The target is a minor tail protein from Cheoctovirus, or possibly one domain of it. Its binding site spans a helix, several strands and neighboring loops, and the C-terminal stretch of the chain.

Target sequence: MGKNDWTTWRNLIEAELSEYPGETLVHVTPDESVLDVTFYAGYGSPEGPGFTAWTQNRVLFSVCYDGAEWVGSAPRNPCEEIAGPVGGF

The starting binder is an antibody Fv: VH: QVQLVQSGAEVKKPGSSVKVSCKASGGTSSKSKYSWVRQAPGQGLEYLGYILLITLSPRYNQKFKGRVTITADKSTSTAYMELSSLRSEDTAVYYCARANLSVFGGDSKSYWGQGTMVTVSS VL: DVVMTQSPLSLPVTLGQPASISCRSSQSLLDSDGDTYLYWFQQRPGQSPRRLIYKVSIRSSGVPDRFSGSGSGTDFTLKISRVEAEDVGVYYCMQTTKSPATFGQGTKLEIK

In silico complex, binder last:
């Protein structure tokens, strides 16, 4: 269960977008191929390649808390969404 | 509403292991962080570690020197904590706690399980 | 590890009067992201801990407004403006800015 500490940004993006039906990637900087690089997402400093991804209404980026990494997102435009605490109890 | 239900109390001998489960019911999110905290009788709270459900990647308090293993099962929304090489000082109530790790997307919520008493005695 | 020190450890309070609990950290809890990850928890007798306050001063949903948190850096305070009978229990501060997460020793609030 925890033995697969290796992942890609694409896998983590898919997990994030599962919370936002209808959102699909429209752009990735520097390019979409960085999403398929396998990297260690376990303990220690973030090791994934740098990226920014966009969907129709969201921007996606890496989030790191206490050495754990995932992909978070924010709306691209002002809206009523409220930012909450990251890494809470 | 999310409810965290933990497995029942256990009595263990020194040197053995215990595995405590924590099942979330209701509207659960794949962006959950499950943390484990213990409390020895009459004492304060002590952090053990956590797991992120989205990546299944655990982090541990190094104090426990590899004796603690935290896992989760996404399909059942259940987190597990196993403590090995039990000693009498591991006698405690073990709690799981869940929080949302989303930066956006609604209210920040915090949930705690009912606790699991683990007694280590010879 | 960051040491969290609470004061007082025992706090007898007359019903309806204010209460104040101090928490000090051995290191600044200001994170590089500009936030301070300082929490307050309440544990009523025989119950699990309950989060009262996160990020120093933000009340959790369902927590009465008589609870307030304040502070910065290394000094933090939880205040209860008017203590009610249901407030009896042990109060803990906790930080997650630095790994590992650490708790204060707890402050036992009693009605005298």
């Amino acid at each position: 269960m925890g033995k697969n500490d290796w992942t890609t940004w694409r896998n983590l993006i898919e997990a994030e977008l599962s919370e936002y039906p209808g959102e699909t990637l429209v752009h990735v900087t520097p390019d979409e191929s960085v999403l398929d690089v396998t990297f260690y997402a376990g303990y220690g400093s973030p090791e994934g390649p740098g990226f920014t991804a966009w969907t129709q209404n969201r921007v996606l980026f890496s989030v790191c808390y206490d050495g754990a990494e995932w992909v978070g997102s924010a709306p691209r435009n002002p809206c009523e969404e409220i930012a909450g605490p990251v890494g809470g109890f | 509403q999310v409810q965290l239900v933990q497995s029942g109390a256990e009595v263990k001998k020194p040197g053995s292991s215990v595995k405590v489960s924590c099942k979330a019911s209701g509207g659960t999110s794949s962006k959950s962080k499950y943390s484990w905290v213990r409390q020895a009788p009459g004492q304060g709270l002590e952090y053990l570690g956590y797991i992120l459900l989205i990546t299944l990647s655990p982090r541990y308090n190094q104090k426990f020197k590899g004796r603690v293993t935290i896992t989760a099962d996404k399909s059942t929304s259940t987190a597990y904590m196993e403590l090995s090489s039990l000693r009498s000082e591991d006698t405690a109530v073990y709690y799981c706690a869940r929080a949302n790790l989303s930066v956006f997307g609604g209210d920040s919520k915090s949930y705690w399980g009912q606790g699991t008493m683990v007694t280590v005695s010879s | 590890d960051v040491v969290m020190t609470q004061s007082p450890l025992s706090l007898p309070v007359t019903l309806g009067q204010p209460a104040s609990i101090s928490c000090r950290s051995s290191q600044s809890l200001l994170d590089s992201d500009g936030d301070t990850y300082l929490y307050w928890f309440q544990q009523r007798p025989g119950q699990s801990p309950r989060r009262l306050i996160y990020k120093v001063s933000i009340r959790s949903s369902g927590v009465p407004d008589r609870f307030s948190g304040s502070g910065s850096g290394t000094d933090f305070t939880l205040k209860i403006s008017r203590v009610e009978a249901e407030d009896v229990g042990v109060y803990y501060c906790m930080q997650t800015t630095k790994s590992p997460a650490t708790f204060g020793q707890g402050t036992k609030l009693e009605i005298k």

Numbering runs sequentially along each chain, and binder residues are marked VH or VL. All structures and binding outcomes here are computed, and none has been measured.

At the start, the target's last residue, Phe89, sits between VH and VL. CDR-H3 lies along the stretch leading to it, while CDR-H1 meets target Glu16 and Glu19 on the helix. Each variant is built from and compared with the reference, the best design so far, which is initially this Fv.

## Variant 1: VH 31, 50 and 101

Looking at methionine in place of VH Lys31, isoleucine in place of VH Tyr50 and lysine in place of VH Leu101, the predicted binding verdict is unfavorable. In the reference, VH Lys31 forms a salt bridge with target Glu16, VH Tyr50 touches target Ala68, and VH Leu101 rests on target Trp70. The variant has no reliable pose, but removing a charge pair and putting charge into a hydrophobic contact are both plausible costs.

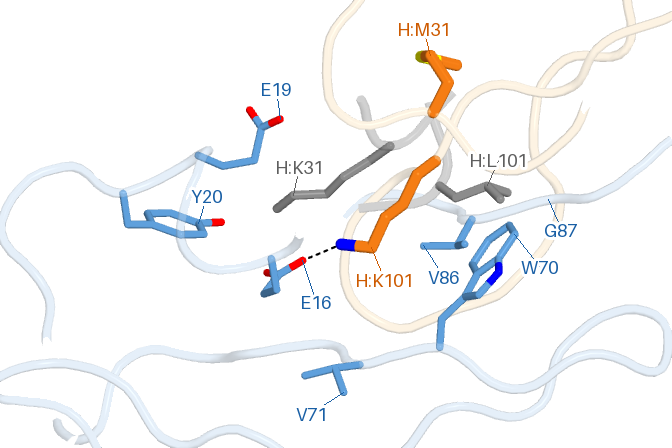
Lysine in place of VH Leu101 and methionine in place of VH Lys31, with old side chains gray, new ones orange, and target residues including Glu16, Glu19 and Trp70 blue. In every panel, a dashed line is a polar contact in that particular model; the discussion ignores those that don't recur across predictions.

## Variant 2: VH 56

With valine in place of VH Leu56, the modelled hold on the target is neither firmer nor looser than the reference's. Neither side chain makes a lasting contact from this CDR-H2 position, which probably explains the tolerance. The reference stays.

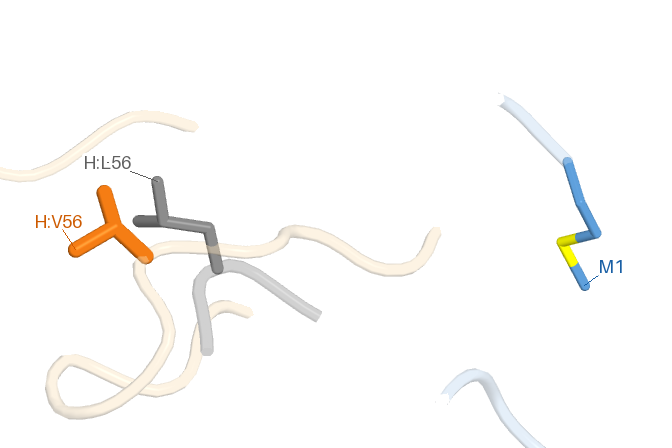
Valine in place of VH Leu56, with target Met1.

## Variant 3: VH 33, 55 and 58

Serine in place of VH Lys33, tyrosine in place of VH Thr55 and lysine in place of VH Pro58: predicted binding deteriorates. The original residues only graze the target, at Gly88 and Phe89, at Leu12 and Glu69, and at Asp5, respectively. Such light contacts do not explain the loss, and the new pose is uncertain.

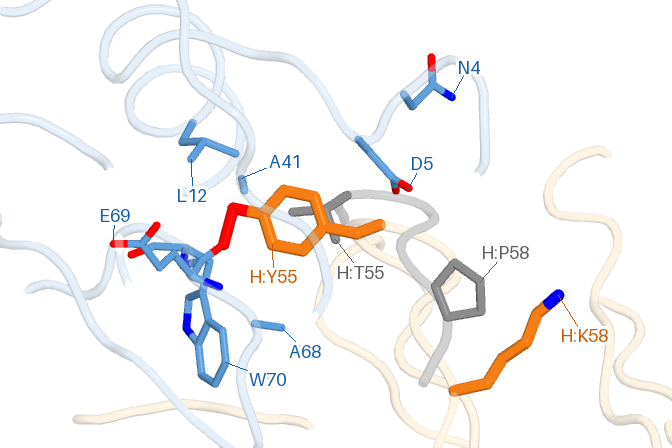
Tyrosine in place of VH Thr55 and lysine in place of VH Pro58, with target Asp5, Leu12 and Glu69.

## Variant 4: VH 58

The variant with isoleucine in place of VH Pro58 is expected to bind on par with the reference. Proline only brushes target Asp5, and its ring appears dispensable, although the isoleucine cannot be placed with confidence. The mutation is not kept.

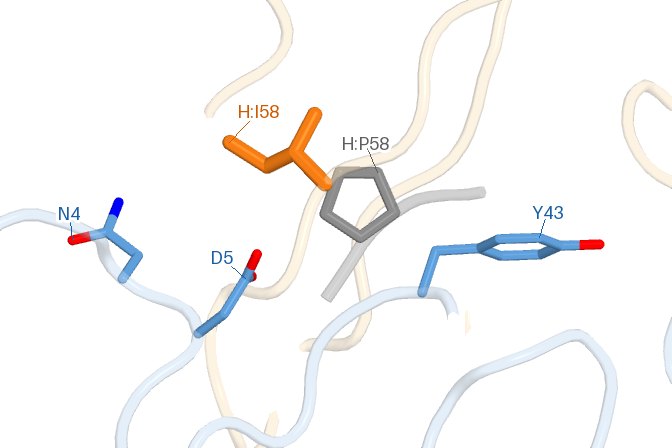
Isoleucine in place of VH Pro58, with target Asn4, Asp5 and Tyr43.

## Variant 5: VH 102

For lysine in place of VH Ser102, the predicted verdict is strongly favorable. The CDR-H3 serine hardly reaches target Gly84, whereas lysine forms a salt bridge with target Glu19 and a hydrogen bond to target Tyr20. Its length and positive charge likely suit the acidic helix.

Other contacts adjust. VH Ser29 takes over from VH Ser30 in bonding to target Glu19, VH Lys31 meets target Trp70, and VH Lys33 hydrogen-bonds to target Tyr65. VH Leu52 and VH Ile54 leave target Ala68 and Ala15, respectively. This variant becomes the reference.

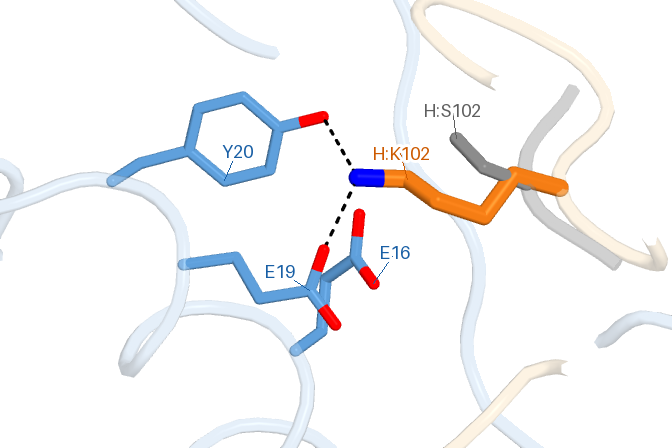
Lysine in place of VH Ser102, with target Glu16, Glu19 and Tyr20.

## Variant 6: VH 55, 102 and 104

With lysine in place of VH Thr55, histidine in place of VH Lys102 and arginine in place of VH Phe104, the modelled hold is far looser. Histidine, shorter and mostly neutral, is unlikely to preserve the bridge to target Glu19. Arginine brings charge where phenylalanine lies against nonpolar target Ala74, Pro75, Ile82 and Ala83. VH Thr55 makes only glancing contacts, but no dependable pose emerges and the effects cannot be separated.

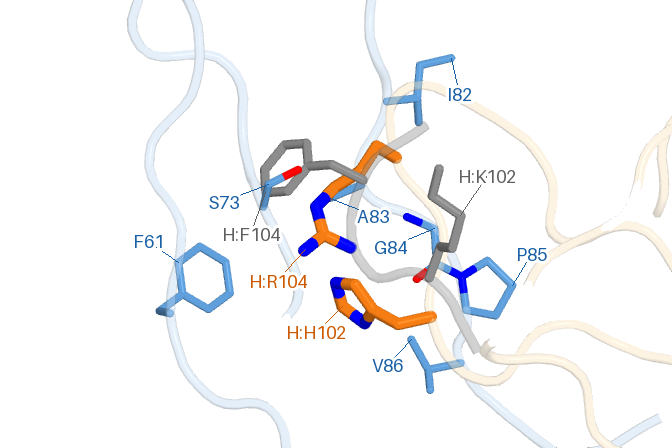
Arginine in place of VH Phe104 and histidine in place of VH Lys102, overlaid on the reference pose with target Phe61, Ile82 and Ala83.

## Variant 7: VH 33, 104 and 108

Methionine in place of VH Lys33, serine in place of VH Phe104 and asparagine in place of VH Ser108: computed binding deteriorates sharply. The original residues contact target Tyr65, the nonpolar patch around target Pro75, and target Pro85, respectively. The new arrangement is unresolved, though losing the large aromatic ring is a reasonable suspect.

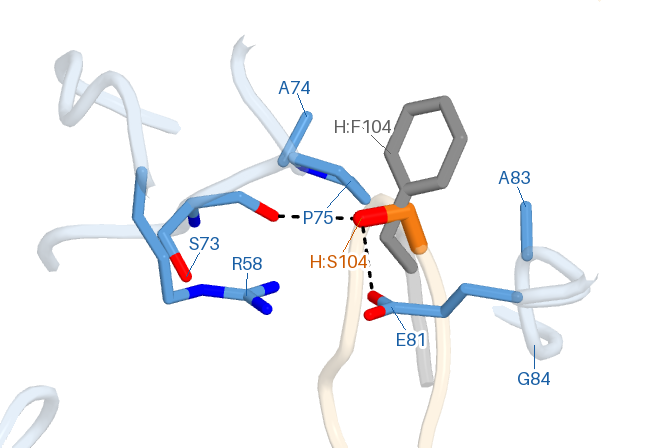
Serine in place of VH Phe104, with target Ala74, Pro75 and Ala83.

## Variant 8: VH 59, 104 and 108

The variant with phenylalanine in place of VH Arg59, threonine in place of VH Phe104 and arginine in place of VH Ser108 is expected to bind much more weakly. Phenylalanine cannot reproduce the salt bridge from VH Arg59 to target Asp66. Threonine offers the nonpolar patch less surface, and the new arginine may crowd target Pro85. Without a trustworthy pose, these explanations remain inferences.

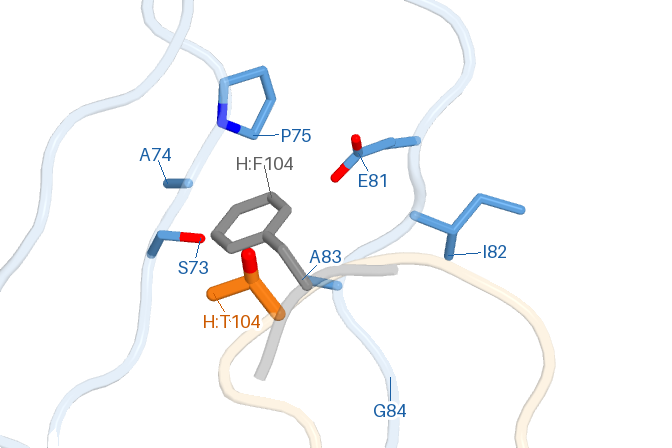
Threonine in place of VH Phe104, overlaid on the reference pose with target Ala74, Pro75 and Ile82.

## Variant 9: VH 104

Looking at serine in place of VH Phe104 alone, the predicted verdict is strongly unfavorable. The pose is uncertain, but a small polar side chain presumably cannot cover target Ala74, Pro75, Ile82 and Ala83 as the ring does. This mutation could by itself account for variant 7.

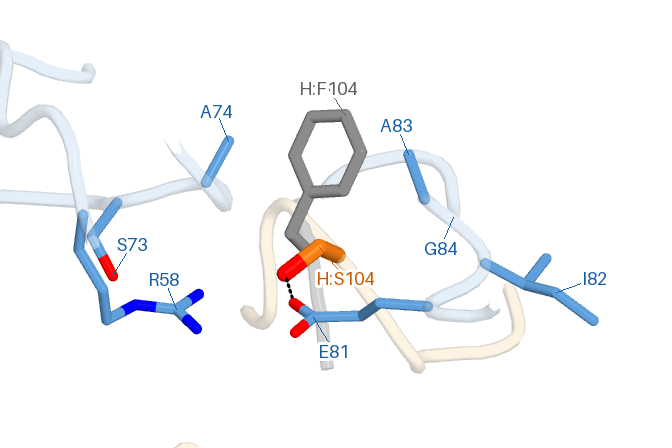
Serine in place of VH Phe104, with target Ala74, Ile82 and Ala83.

## Variant 10: VH 31, 33 and 50

With arginine in place of both VH Lys31 and VH Lys33, and glycine in place of VH Tyr50, the modelled hold is much looser. The arginines keep the charge but change the shape of the groups meeting target Glu16 and Tyr65. Glycine removes the side chain that hydrogen-bonds to target Asp66. Any of these could matter, and no clear pose helps to decide.

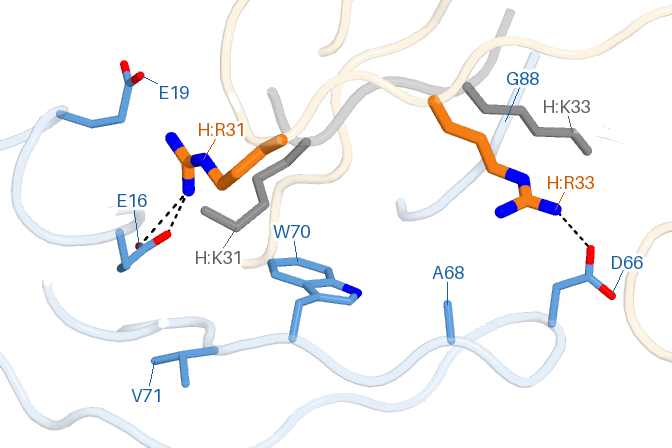
Arginine in place of VH Lys31 and VH Lys33, with target Glu16, Asp66 and Trp70.

## Variant 11: VH 54, 56 and 100

Valine in place of VH Ile54, glycine in place of VH Leu56 and threonine in place of VH Asn100: predicted binding falls steeply. The asparagine hydrogen-bonds to the backbone of target Pro85 and Gly87, whereas threonine makes no stable contact. VH position 54 moves from target Trp70 to target Leu12, and the glycine skims target Met1 and Asp5. The whole pose shifts, and VH Arg59 loses its salt bridge. The lost polar contacts may explain the decline.

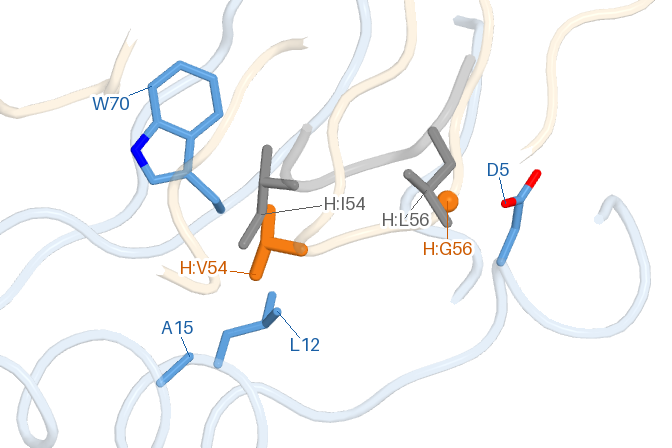
Valine in place of VH Ile54 and glycine in place of VH Leu56, with target Asp5, Leu12 and Trp70.

## Variant 12: VH 33, 54 and 108

The variant with methionine in place of VH Lys33, valine in place of VH Ile54 and asparagine in place of VH Ser108 is expected to bind more strongly. Methionine gives up the hydrogen bond to target Tyr65 but still lies against that residue, and also reaches target Gly87 and Gly88. The valine and asparagine preserve contacts with target Trp70 and Pro85, respectively.

VH Tyr50 gains packing against target Tyr43 and Tyr65, as does VH Val103 against target Phe61. Meanwhile, VH Leu101 leaves target Tyr65, and hydrogen bonds to the backbone of target Asp66 and Pro85 disappear. Better packing may outweigh these losses, though no single mutation can be credited. All three carry forward into the new reference.

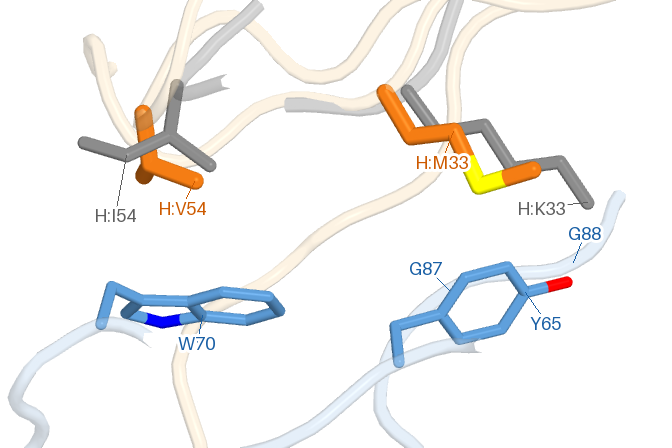
Methionine in place of VH Lys33 and valine in place of VH Ile54, with target Tyr65, Trp70, Gly87 and Gly88.

## Variant 13: VH 59

For methionine in place of VH Arg59, the computed verdict is strongly unfavorable. Methionine still rests on target Tyr43 but loses arginine's packing and salt bridge with target Asp66. Although some contacts change elsewhere, this single mutation suggests that the charge pair matters greatly.

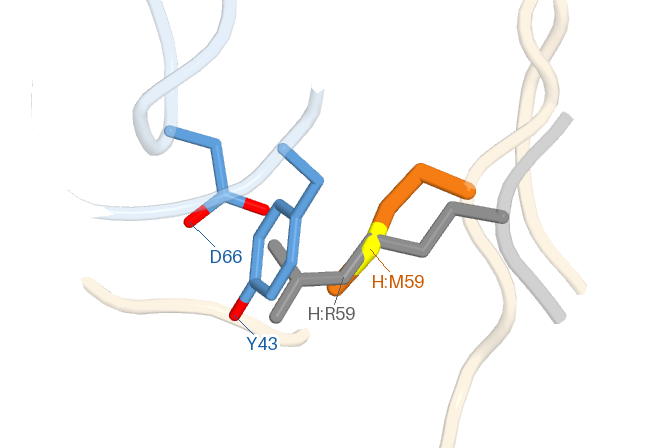
Methionine in place of VH Arg59, with target Tyr43 and Asp66.

## Variant 14: VH 30, 59 and 106

With leucine in place of VH Ser30, methionine in place of VH Arg59 and proline in place of VH Gly106, the predicted hold is far looser. The serine and glycine only brush target Glu19 and Ile82, respectively. No convincing pose emerges, but losing the bridge to target Asp66 again could be enough.

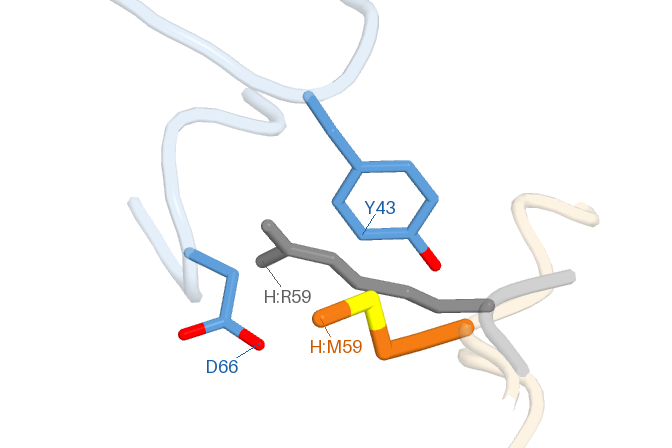
Methionine in place of VH Arg59, overlaid on the reference pose with target Tyr43 and Asp66.

## Variant 15: VH 105

Asparagine in place of VH Gly105: modelled binding deteriorates sharply. The glycine's backbone hydrogen-bonds to that of target Ile82. Its small size or conformational freedom may help CDR-H3 fit here, though the variant's pose is too uncertain to tell.

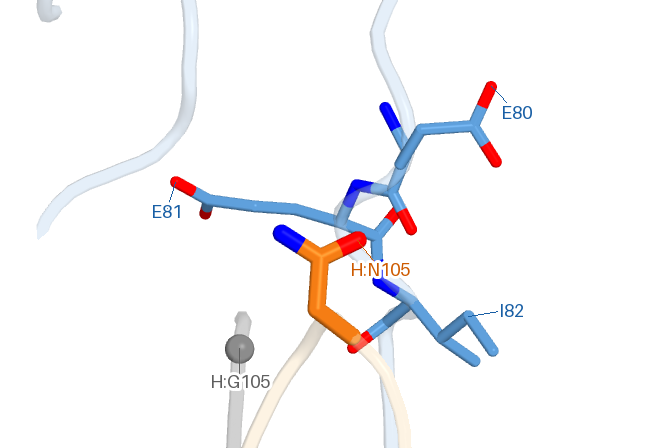
Asparagine in place of VH Gly105, overlaid on the reference pose with target Glu80, Glu81 and Ile82.

## Variant 16: VH 52, 105 and 106

The variant with methionine in place of VH Leu52, asparagine in place of VH Gly105 and proline in place of VH Gly106 is expected to bind far more weakly. VH position 52 trades target Tyr43 and Tyr65 for target Trp70. Asparagine keeps the backbone bond to target Ile82 and touches target Glu81, while proline meets target Ala83 and Gly84. VH Lys102 loses its bond to target Tyr20. These mixed changes do not readily explain so large a drop; replacing the glycines may strain the loop.

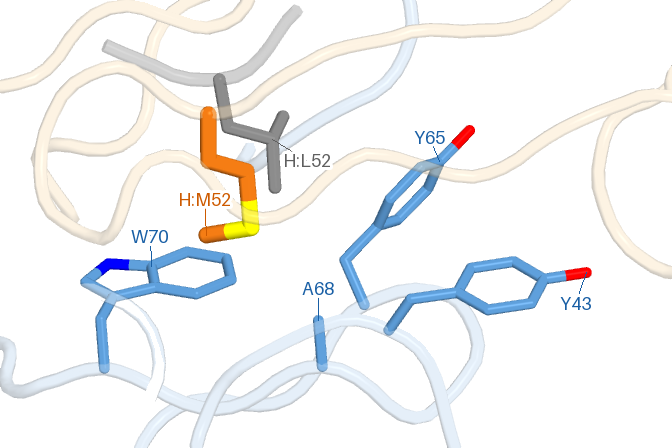
Methionine in place of VH Leu52, with target Tyr43, Tyr65 and Trp70.

## Variant 17: VH 58 and 105, VL 99

Looking at leucine in place of VH Pro58, asparagine in place of VH Gly105 and threonine in place of VL Ser99, the predicted verdict is strongly unfavorable. The proline only grazes target Tyr43, and the serine has no persistent contact. The pose is unresolved, but the glycine replacement, already costly alone, is the likeliest cause.

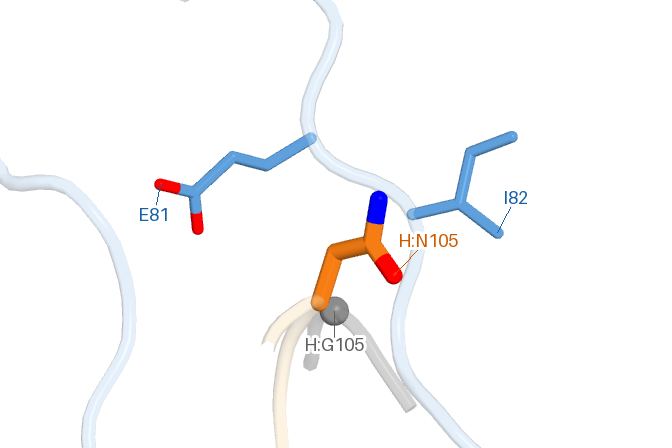
Asparagine in place of VH Gly105, with target Glu81 and Ile82.

## Variant 18: VH 57, 97 and 104

With tyrosine in place of VH Ser57, glutamate in place of VH Ala97 and leucine in place of VH Phe104, the computed hold is far looser. Tyrosine may disrupt the serine's hydrogen bonds to target Asp5 and Tyr43. Glutamate could bury a charge where alanine touches target Phe89, and leucine may cover the nonpolar patch less well. There is no reliable pose to distinguish these possibilities.

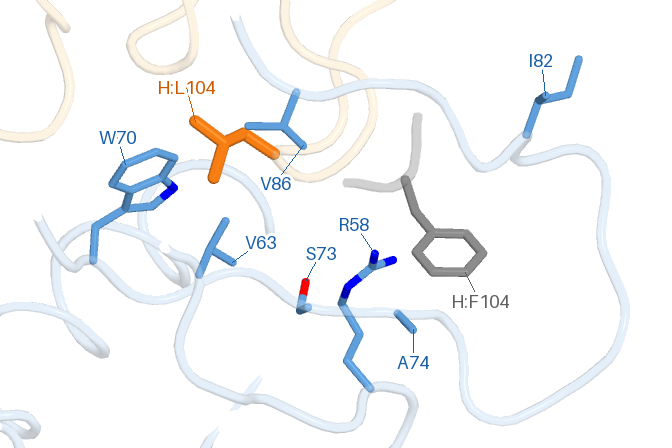
Leucine in place of VH Phe104, overlaid on the reference pose with target Ser73, Ala74 and Ile82.

## The resulting design

The best design overall is variant 12: VH: QVQLVQSGAEVKKPGSSVKVSCKASGGTSSKSMYSWVRQAPGQGLEYLGYILLVTLSPRYNQKFKGRVTITADKSTSTAYMELSSLRSEDTAVYYCARANLKVFGGDNKSYWGQGTMVTVSS VL: DVVMTQSPLSLPVTLGQPASISCRSSQSLLDSDGDTYLYWFQQRPGQSPRRLIYKVSIRSSGVPDRFSGSGSGTDFTLKISRVEAEDVGVYYCMQTTKSPATFGQGTKLEIK

It carries methionine in place of VH Lys33, valine in place of VH Ile54, lysine in place of VH Ser102 and asparagine in place of VH Ser108. Its predicted binding is far better than the starting design's, and its interface is modelled with moderate confidence.

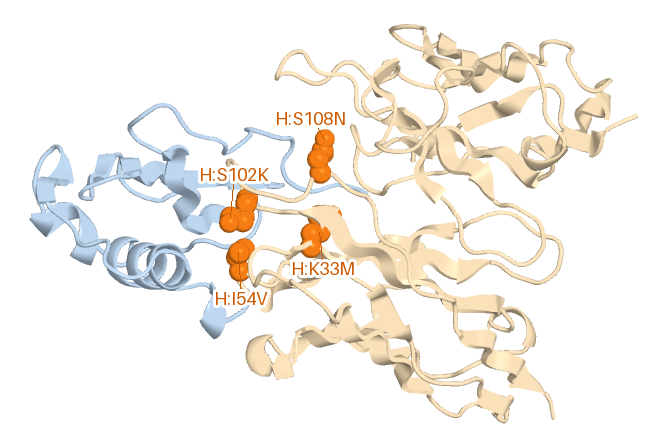
The final complex, with the target pale blue, the binder pale orange and side chains that differ from the start as orange spheres.

## What this target wants

The predictions favor positive side chains facing specific acids: VH Lys102 at target Glu19 and VH Arg59 at target Asp66. They also favor the large nonpolar ring of VH Phe104 against target Ala74, Pro75 and Ala83, and glycine at VH 105. Single mutations support each of these choices.

Less directly, they support VH Lys31 beside target Glu16, VH Asn100 along the target backbone, and hydrophobic or aromatic residues at VH 33, 50, 52, 54 and 101 over target Tyr43, Tyr65 and Trp70. Target Phe89 occupies a largely nonpolar pocket that includes VH Val37, Tyr47, Ala97 and Trp112 and VL Tyr39, Phe41 and Met94.

The predictions argue against removing the charge pairs, shrinking VH Phe104 or replacing VH Gly105 and, more tentatively, against putting charge into the nonpolar contacts. The hydrophobic swaps tried alone at VH 56 and 58 are tolerated but bring no predicted gain.